# Fitting a helical minibinder to a Microbulbifer transglycosylase domain

The target is a transglycosylase SLT domain-containing protein from Microbulbifer. Its site, built mostly from helices, mixes aliphatic and aromatic side chains with charged and polar ones. A binder must cover the greasy surfaces closely without stranding polar groups away from water. Here an 80-residue minibinder meets the site with two helices, and each variant is compared with the current lead, the best design so far. All structures and binding outcomes are computed predictions, not measurements.

Target sequence: MYQESNFDPKARSWVGAQGLMQVMPDTGKQVGETDLYDPQTSIRAGAKYMQWLHAKFEDKGITPDNMMWFTLASYNAGLGHVYDAQNLAETKGWDRNIWFDNVERAMLLLSDPQYYKKAQYGYARGQEPVDYVRKIEARFRSFVSLLEAQQRQSPSES

Starting design: DGEEEEEELRKILKALKQILGILVNIIREILRKLAEGDLSEKEEKELRKDLMIKAILAVIVIDEIAEVAEEIEEIEEEEQ

Predicted starting complex, target first:
């Protein structure tokens, strides 16, 4: 069936808050649609949202790298499902504060009725955030390496 | 109505590229400040947090650019 792929605007929702505007009727006709593509507004909205998600994982004994992975997973799947996955990981004897090979395994289980029926936030398409975080992690490393190489070619020292 | 869809996707792509350019410039400035090394521990910690947030946003935008570009290509192939 084609219904899920034809009706999934989530991949573009943070750019200018486009997805959020779709759930608030009569908002898009004011100045929202033009302002949604304004780069400065989009960056501020995205940064504010990511900072809000990131703050949920501060001061919990989670390393900076893992806070980033949990933030990305929450962006993709929703904060509640990530909390469910952390709790499930702990019951499985996995580390609730480590994403790769720990909480991401529990995330996959949330698509199984044996587990999601007992979870506070219910069913999650666990493969989706798992794939997303791994893809972004690989791109993040390449992106940072590129920028660092450019800095070395034009050193700030004189 | 592939032509209207393609036109909307191209507007989105243009906006994403503009956003990425601004983010890259912000990240380069943060990296320059960190490289100078004249920061307190508190200032460095806050700047590294800001760097992480902006870098994450940049990578998300890069991923969306790729997705939108592929959608445009698929529409063009169907119209040809």
């Amino acid at each position: 069936m084609y219904q899920e792929s034809n009706f999934d605007p989530k991949a573009r929702s943070w750019v200018g808050a486009q997805g959020l505007m779709q759930v608030m009727p009569d908002t898009g006709k004011q100045v929202g649609e033009t302002d949604l593509y304004d780069p400065q507004t989009s960056i501020r909205a995205g940064a504010k949202y990511m900072q809000w998600l990131h703050a949920k994982f501060e001061d919990k004994g989670i390393t900076p790298d893992n806070m980033m992975w949990f933030t990305l997973a929450s962006y993709n799947a929703g904060l509640g499902h990530v909390y469910d996955a952390q709790n499930l990981a702990e019951t499985k004897g996995w580390d609730r504060n480590i994403w790769f090979d720990n909480v991401e395994r529990a995330m996959l289980l949330l698509s199984d009725p044996q587990y999601y029926k007992k979870a506070q936030y219910g069913y999650a398409r666990g493969q989706e955030p798992v794939d997303y975080v791994r893809k972004i992690e690989a791109r993040f490393r390449s992106f940072v390496s590129l920028l660092e190489a450019q800095q070395r070619q034009s050193p700030s020292e004189s | 109505d592939g032509e209207e869809e393609e036109e909307e996707l191209r507007k989105i792509l243009k906006a994403l590229k503009q956003i990425l350019g601004i983010l890259v410039n912000i990240i380069r400035e943060i990296l320059r400040k960190l490289a100078e090394g004249d920061l307190s521990e508190k200032e460095e910690k806050e700047l590294r947090k800001d760097l992480m947030i902006k870098a994450i946003l940049a990578v998300i935008v890069i991923d969306e650019i790729a997705e939108v570009a592929e959608e445009i290509e698929e529409i063009e192939e169907e119209e040809q």

## I53L

Binder I53, on helix 2, rests against the target's A47, M50, Q51 and H54. In sum, I53L is a predicted setback, and the starting design remains the lead. Leucine keeps the other partners but loses A47. The two side chains are isomers, so the position of the branch probably matters here.

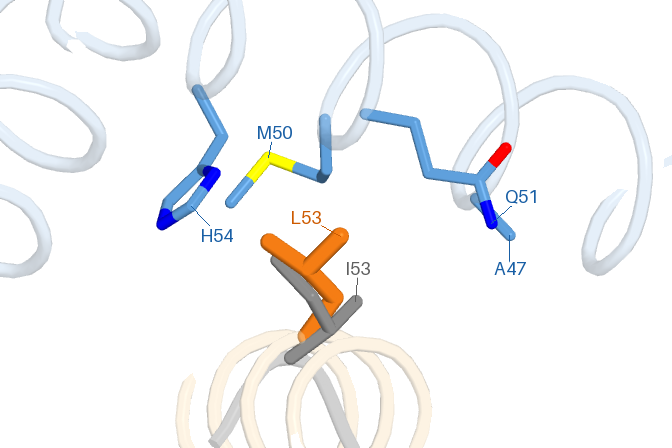
I53L beside target A47, M50, Q51 and H54, with the old side chain gray, the new one orange and target residues blue. Here and below, any dashes link polar atoms that lie close in one sampled model; the text follows the consensus of the predictions, so the two can differ.

## E64P

Binder E64, on helix 2, only grazes target R12, W14 and V15. With E64P, the modelled complex holds about as well as before, and the substitution is left behind. Proline makes no lasting contact, the binder shifts, and its L16 and E71 lose target V15 and R12, respectively. Proline usually strains a helix, and the contacts do not explain why it is tolerated.

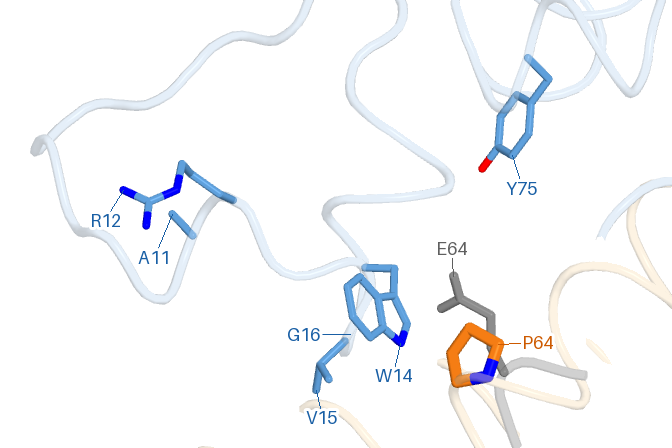
E64P with target R12, W14 and V15.

## D63H

Binder D63, on helix 2, lies against target I136 and forms salt bridges with K135 and R139. D63H is predicted to benefit binding and becomes the current lead. Histidine gives up the salt bridges but keeps touching K135 and I136, hydrogen-bonds to R139 and reaches Y132. A polar ring may suit this partly aromatic patch better than a short acid, although the binder also repositions, changing contacts elsewhere.

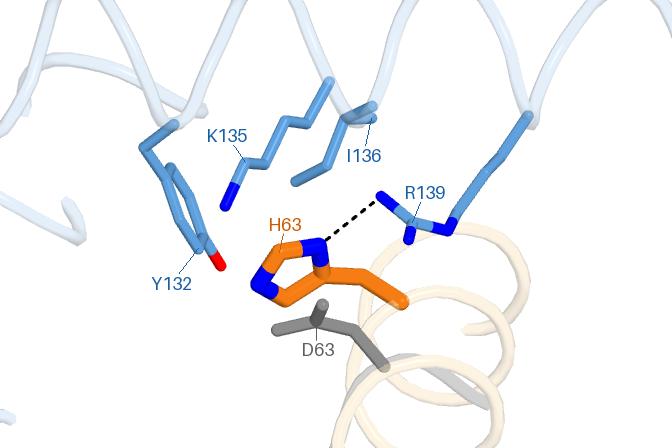
D63H with target Y132, K135, I136 and R139.

## I56N

Binder I56, on helix 2, nestles against target M50, M68 and T71. With I56N, predicted binding deteriorates sharply, and the variant is dropped. No reliable bound arrangement emerges, so there are no new contacts to read. An amide among methionines would probably shed its water without finding enough hydrogen-bond partners.

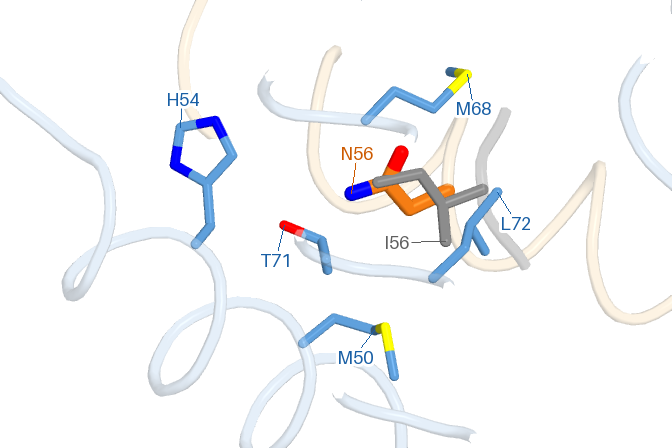
I56N with target M50, M68 and T71.

## I62M

Binder I62, on helix 2, touches target R139 and F143. I62M amounts to a neutral change in the model and is not kept. Methionine loses R139 but stays on F143, suggesting that either hydrophobic side chain can cover the ring.

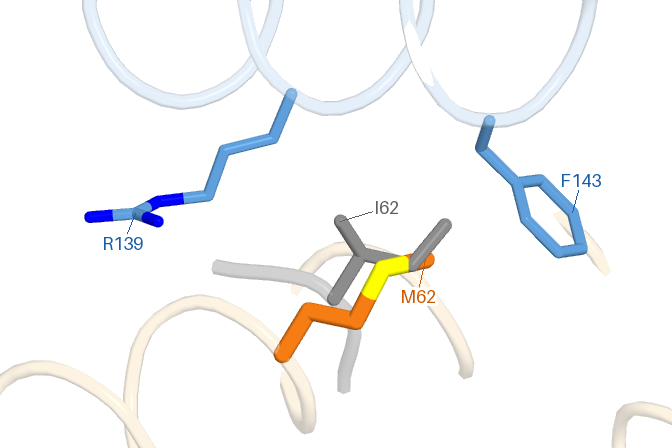
I62M with target R139 and F143.

## A58N

Binder A58, on helix 2, also meets target F143. After A58N, the complex is expected to be about as stable as before, so alanine stays. Asparagine maintains the contact, while binder V24 loses its own with F143. This position seems to have room for a modest polar group.

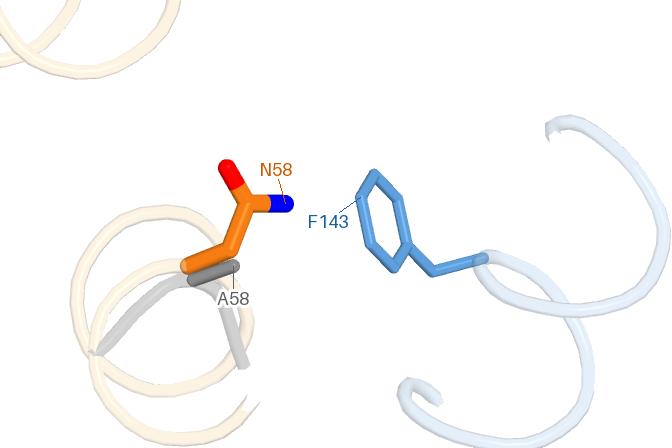
A58N with target F143.

## I19M

Binder I19, on helix 1, leans on target P39 and I43. I19M is likely beneficial for binding, according to the model, and joins D63H in the current lead. Methionine keeps P39 and trades I43 for S42. Its longer, unbranched chain may follow this surface more comfortably.

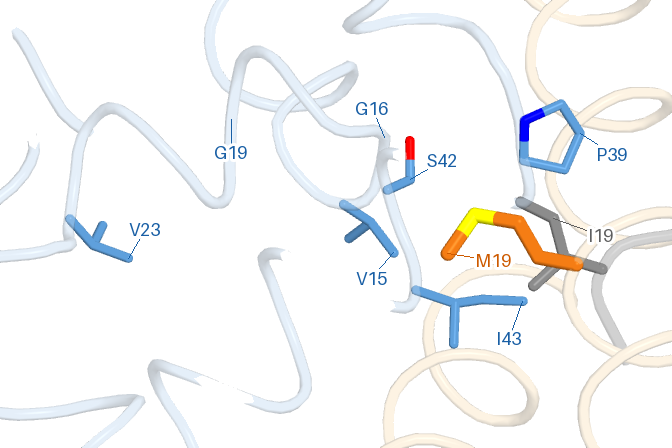
I19M with target P39, S42 and I43.

## L23E

Binder L23, one turn along helix 1, contacts target I43. Under L23E, computed binding falls steeply, and the variant is discarded. Glutamate still reaches I43, and binder E64 picks up target G16. The likely cost is a charge held against hydrocarbon: a contact can survive while its chemistry becomes unfavorable.

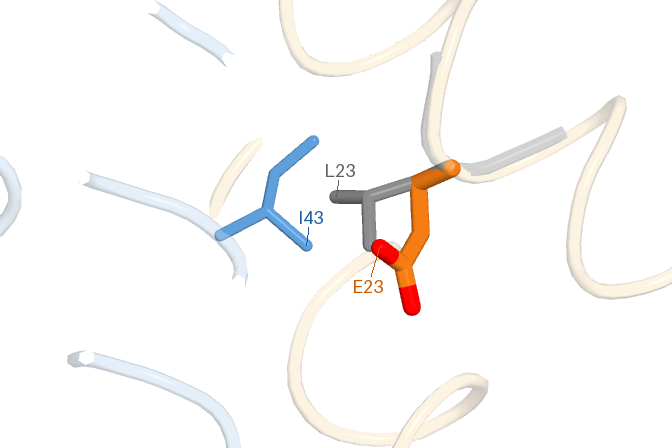
L23E with target I43.

## I56V

In the current lead, binder I56 touches target M50 and M68. The prediction for I56V is a setback, so isoleucine stays. Valine keeps M68 and meets L72 but loses M50. Together with the larger penalty for asparagine, this suggests that the position needs both hydrophobicity and sufficient reach.

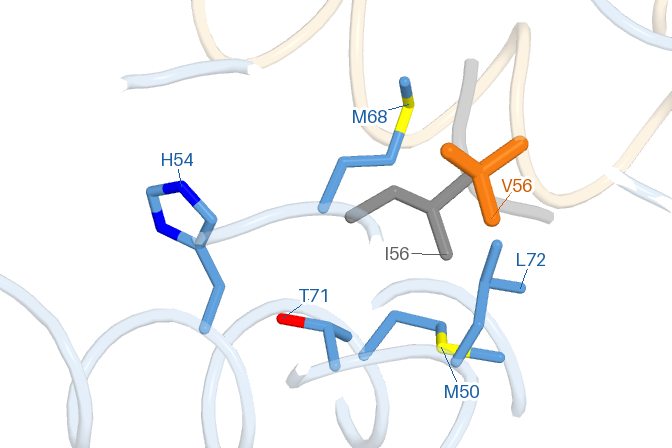
I56V with target M50, M68 and L72.

## L57Y

Binder L57, on helix 2, sits against target I43 and G46. Owing to L57Y, the modelled complex weakens greatly, and the lead is unchanged. Tyrosine retains those partners, adds target L20 and hydrogen-bonds to the backbone of S42, but the binder is displaced. The ring is probably too bulky for the space over the glycine, despite the extra contacts.

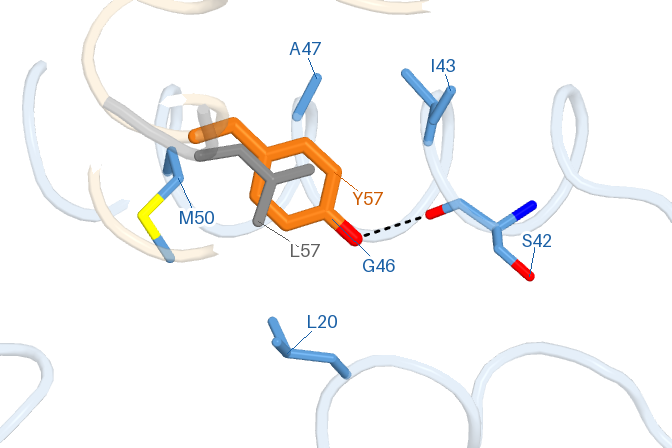
L57Y with target L20, S42, I43 and G46.

## L57S

Serine now replaces the same binder leucine over target I43 and G46. L57S is predicted to be highly detrimental to binding and is set aside. Serine only brushes A47 and M50, presumably leaving a hydrophobic space unfilled. With tyrosine also disfavored, the position appears to need a medium-sized nonpolar side chain.

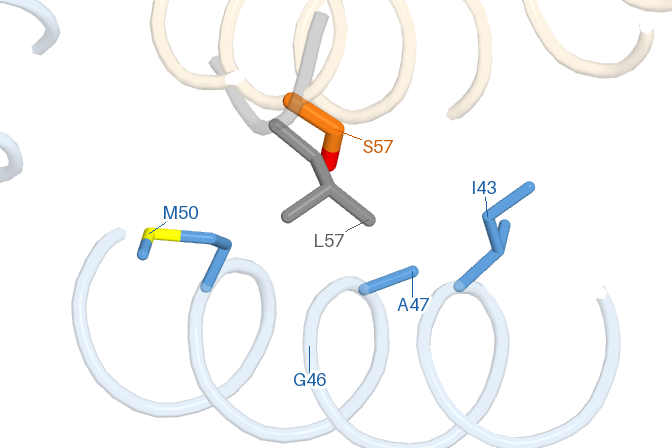
L57S with target I43, G46, A47 and M50.

## L16S

Binder L16, on helix 1, has no persistent target contact in the current lead. With L16S, predicted binding is essentially unchanged, and leucine is retained. Serine just skims target V15, so there seems to be little interaction to gain or lose.

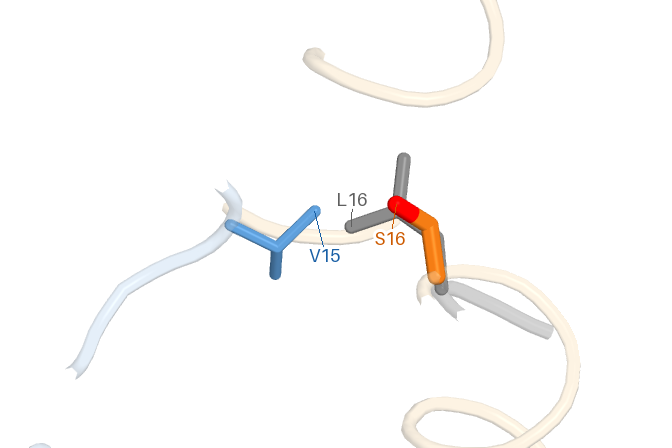
L16S with target V15.

## E67A

Binder E67, on helix 2, lies at the fringe of target K135 and R139. E67A comes out as a computed setback and is not adopted. Alanine makes no steady contact; elsewhere, binder M52 loses target M68 and binder Q18 gains target P39. The acid may help by attracting the nearby positive charges even without close contact.

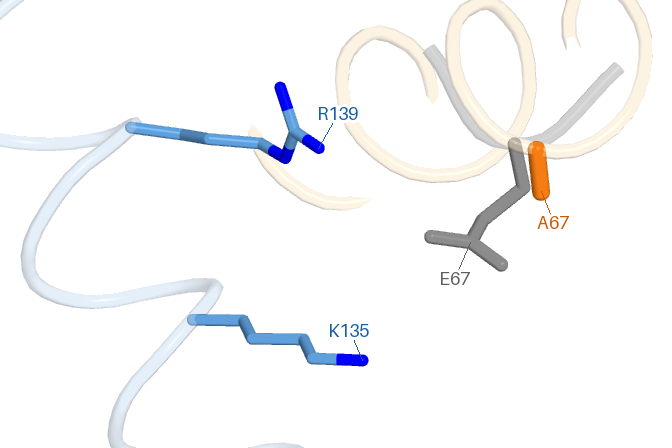
E67A with target K135 and R139.

## E71W

Binder E71, farther along helix 2, forms a salt bridge with target R12. Following E71W, the modelled complex stays about as strong, and glutamate remains. Tryptophan lies against target F7 and A11, while binder E8, I12 and A15 engage target Y37. These gains may offset the lost bridge, or this outlying position may simply matter little.

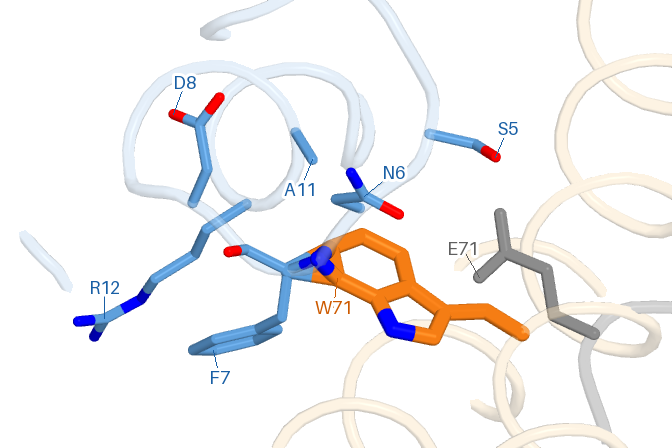
E71W with target F7, A11 and R12.

## H63N

Binder H63 contacts target Y132, K135 and I136 and hydrogen-bonds to R139. H63N is expected to be detrimental to binding, so histidine stays. Asparagine preserves I136 and the hydrogen bond but loses Y132 and K135, although binder E67 now forms a salt bridge with K135. Neither aspartate nor asparagine reaches Y132, which suggests that the ring's reach underlies histidine's advantage.

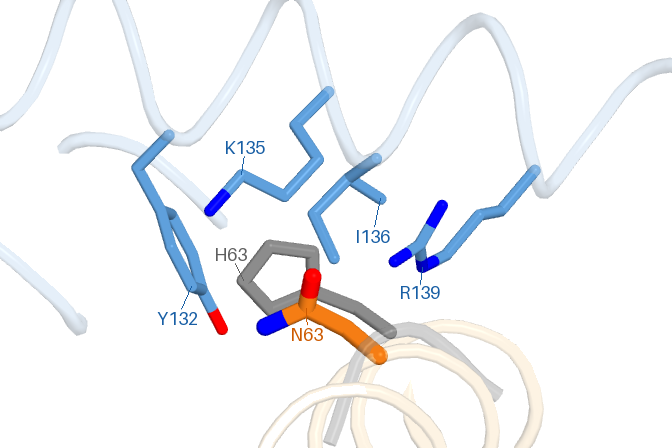
H63N with target Y132, K135, I136 and R139.

## A15V

Binder A15, on helix 1, makes no stable target contact in the current lead. With A15V, predicted binding improves, and valine joins D63H/I19M in the lead. It touches target W14, Y37 and P39, while binder E8 and K11 engage Y37 and binder Q18 meets P39. The added methyl groups probably fill a gap among these rings and help seat the helix.

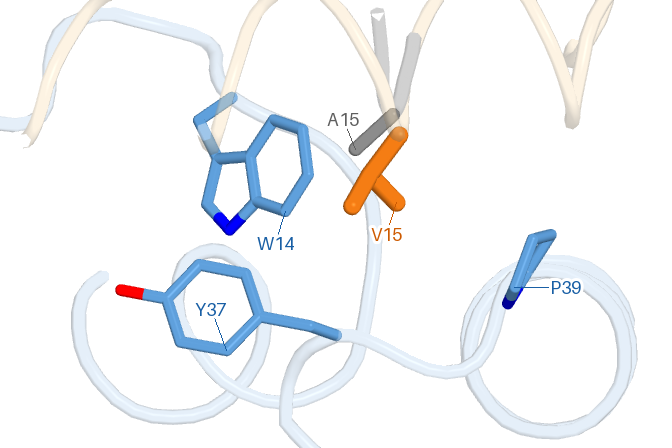
A15V with target W14, Y37 and P39.

## E71Y

In the updated lead, binder E71 still pairs with target R12. Overall, E71Y is predicted to be neutral and is not carried forward. Tyrosine rests against target K10 instead, and binder K54 gains target A47. Again, the salt bridge looks replaceable.

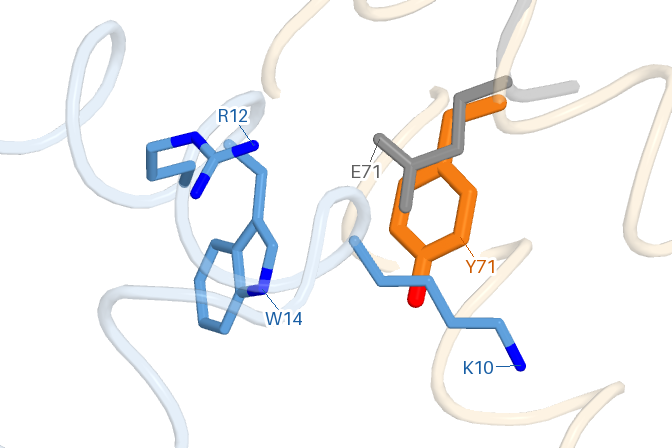
E71Y with target K10 and R12.

## E71W with V15 in the binder

Tryptophan again replaces binder E71, the partner of target R12, this time in the lead carrying A15V. With E71W, the computed complex holds much as before, and the lead stands. The ring touches target F7. The agreement among these aromatic substitutions suggests a permissive position at the edge of the site.

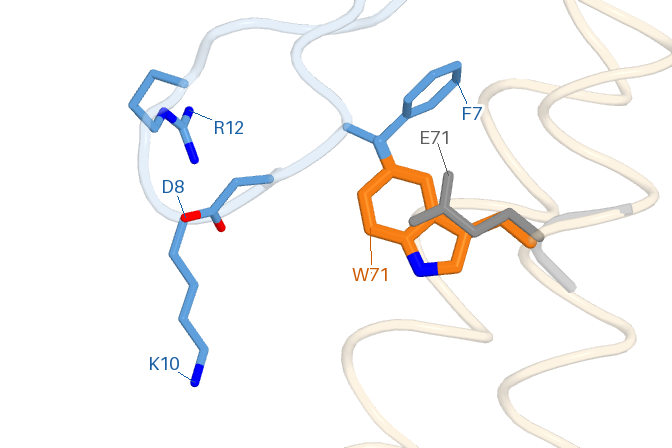
E71W with target F7 and R12.

## L31K

Binder L31, on helix 1, makes only glancing contact with target Q151. L31K is predicted to favor binding and is kept. Lysine's contact with Q151 is just as faint, so the contacts do not explain the gain. A charged side chain may simply suit a position that is probably exposed to water.

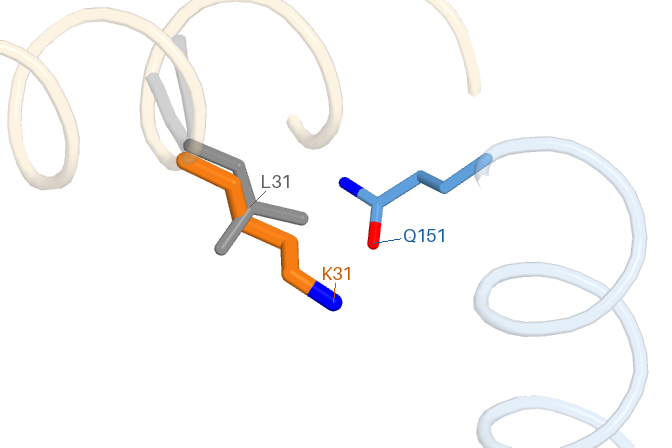
L31K with target Q151.

## What this target wants from a binder

The best design overall carries A15V/I19M/L31K/D63H. It is predicted to bind far better than the starting design, with a confidently modelled interface.

Final design: DGEEEEEELRKILKVLKQMLGILVNIIREIKRKLAEGDLSEKEEKELRKDLMIKAILAVIVIHEIAEVAEEIEEIEEEEQ

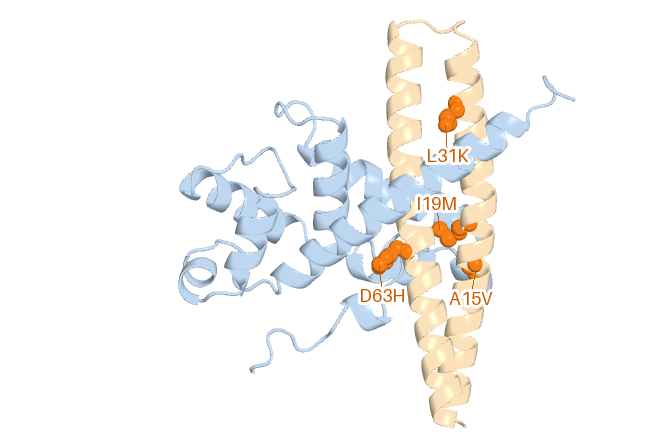
The final complex, with the target pale blue, the binder pale orange and side chains that differ from the start as orange spheres.

The predictions favor a closely fitted hydrophobic center on binder helix 2: isoleucine at 53 against target A47, M50, Q51 and H54, isoleucine at 56 against M50 and M68, and leucine at 57 over I43 and G46. Binder V59 and I60 extend this surface, though neither was varied. On helix 1, they favor valine at 15 among target W14, Y37 and P39, methionine at 19 beside P39 and S42, and leucine at 23 against I43.

Around that center, the predictions prefer histidine at binder position 63, spanning target Y132 to R139, glutamate at 67 near the target's positive charges, and lysine at 31. Binder positions 16, 58, 62, 64 and 71 tolerate the substitutions tried without a clear gain.

The largest predicted losses come from putting polar or charged groups at binder positions 23, 56 and 57, or a bulky ring at 57. Even trimming I56 to valine or moving the branch of I53 is disfavored. At these positions, the right size, shape and hydrophobicity appear to matter more than extra contacts.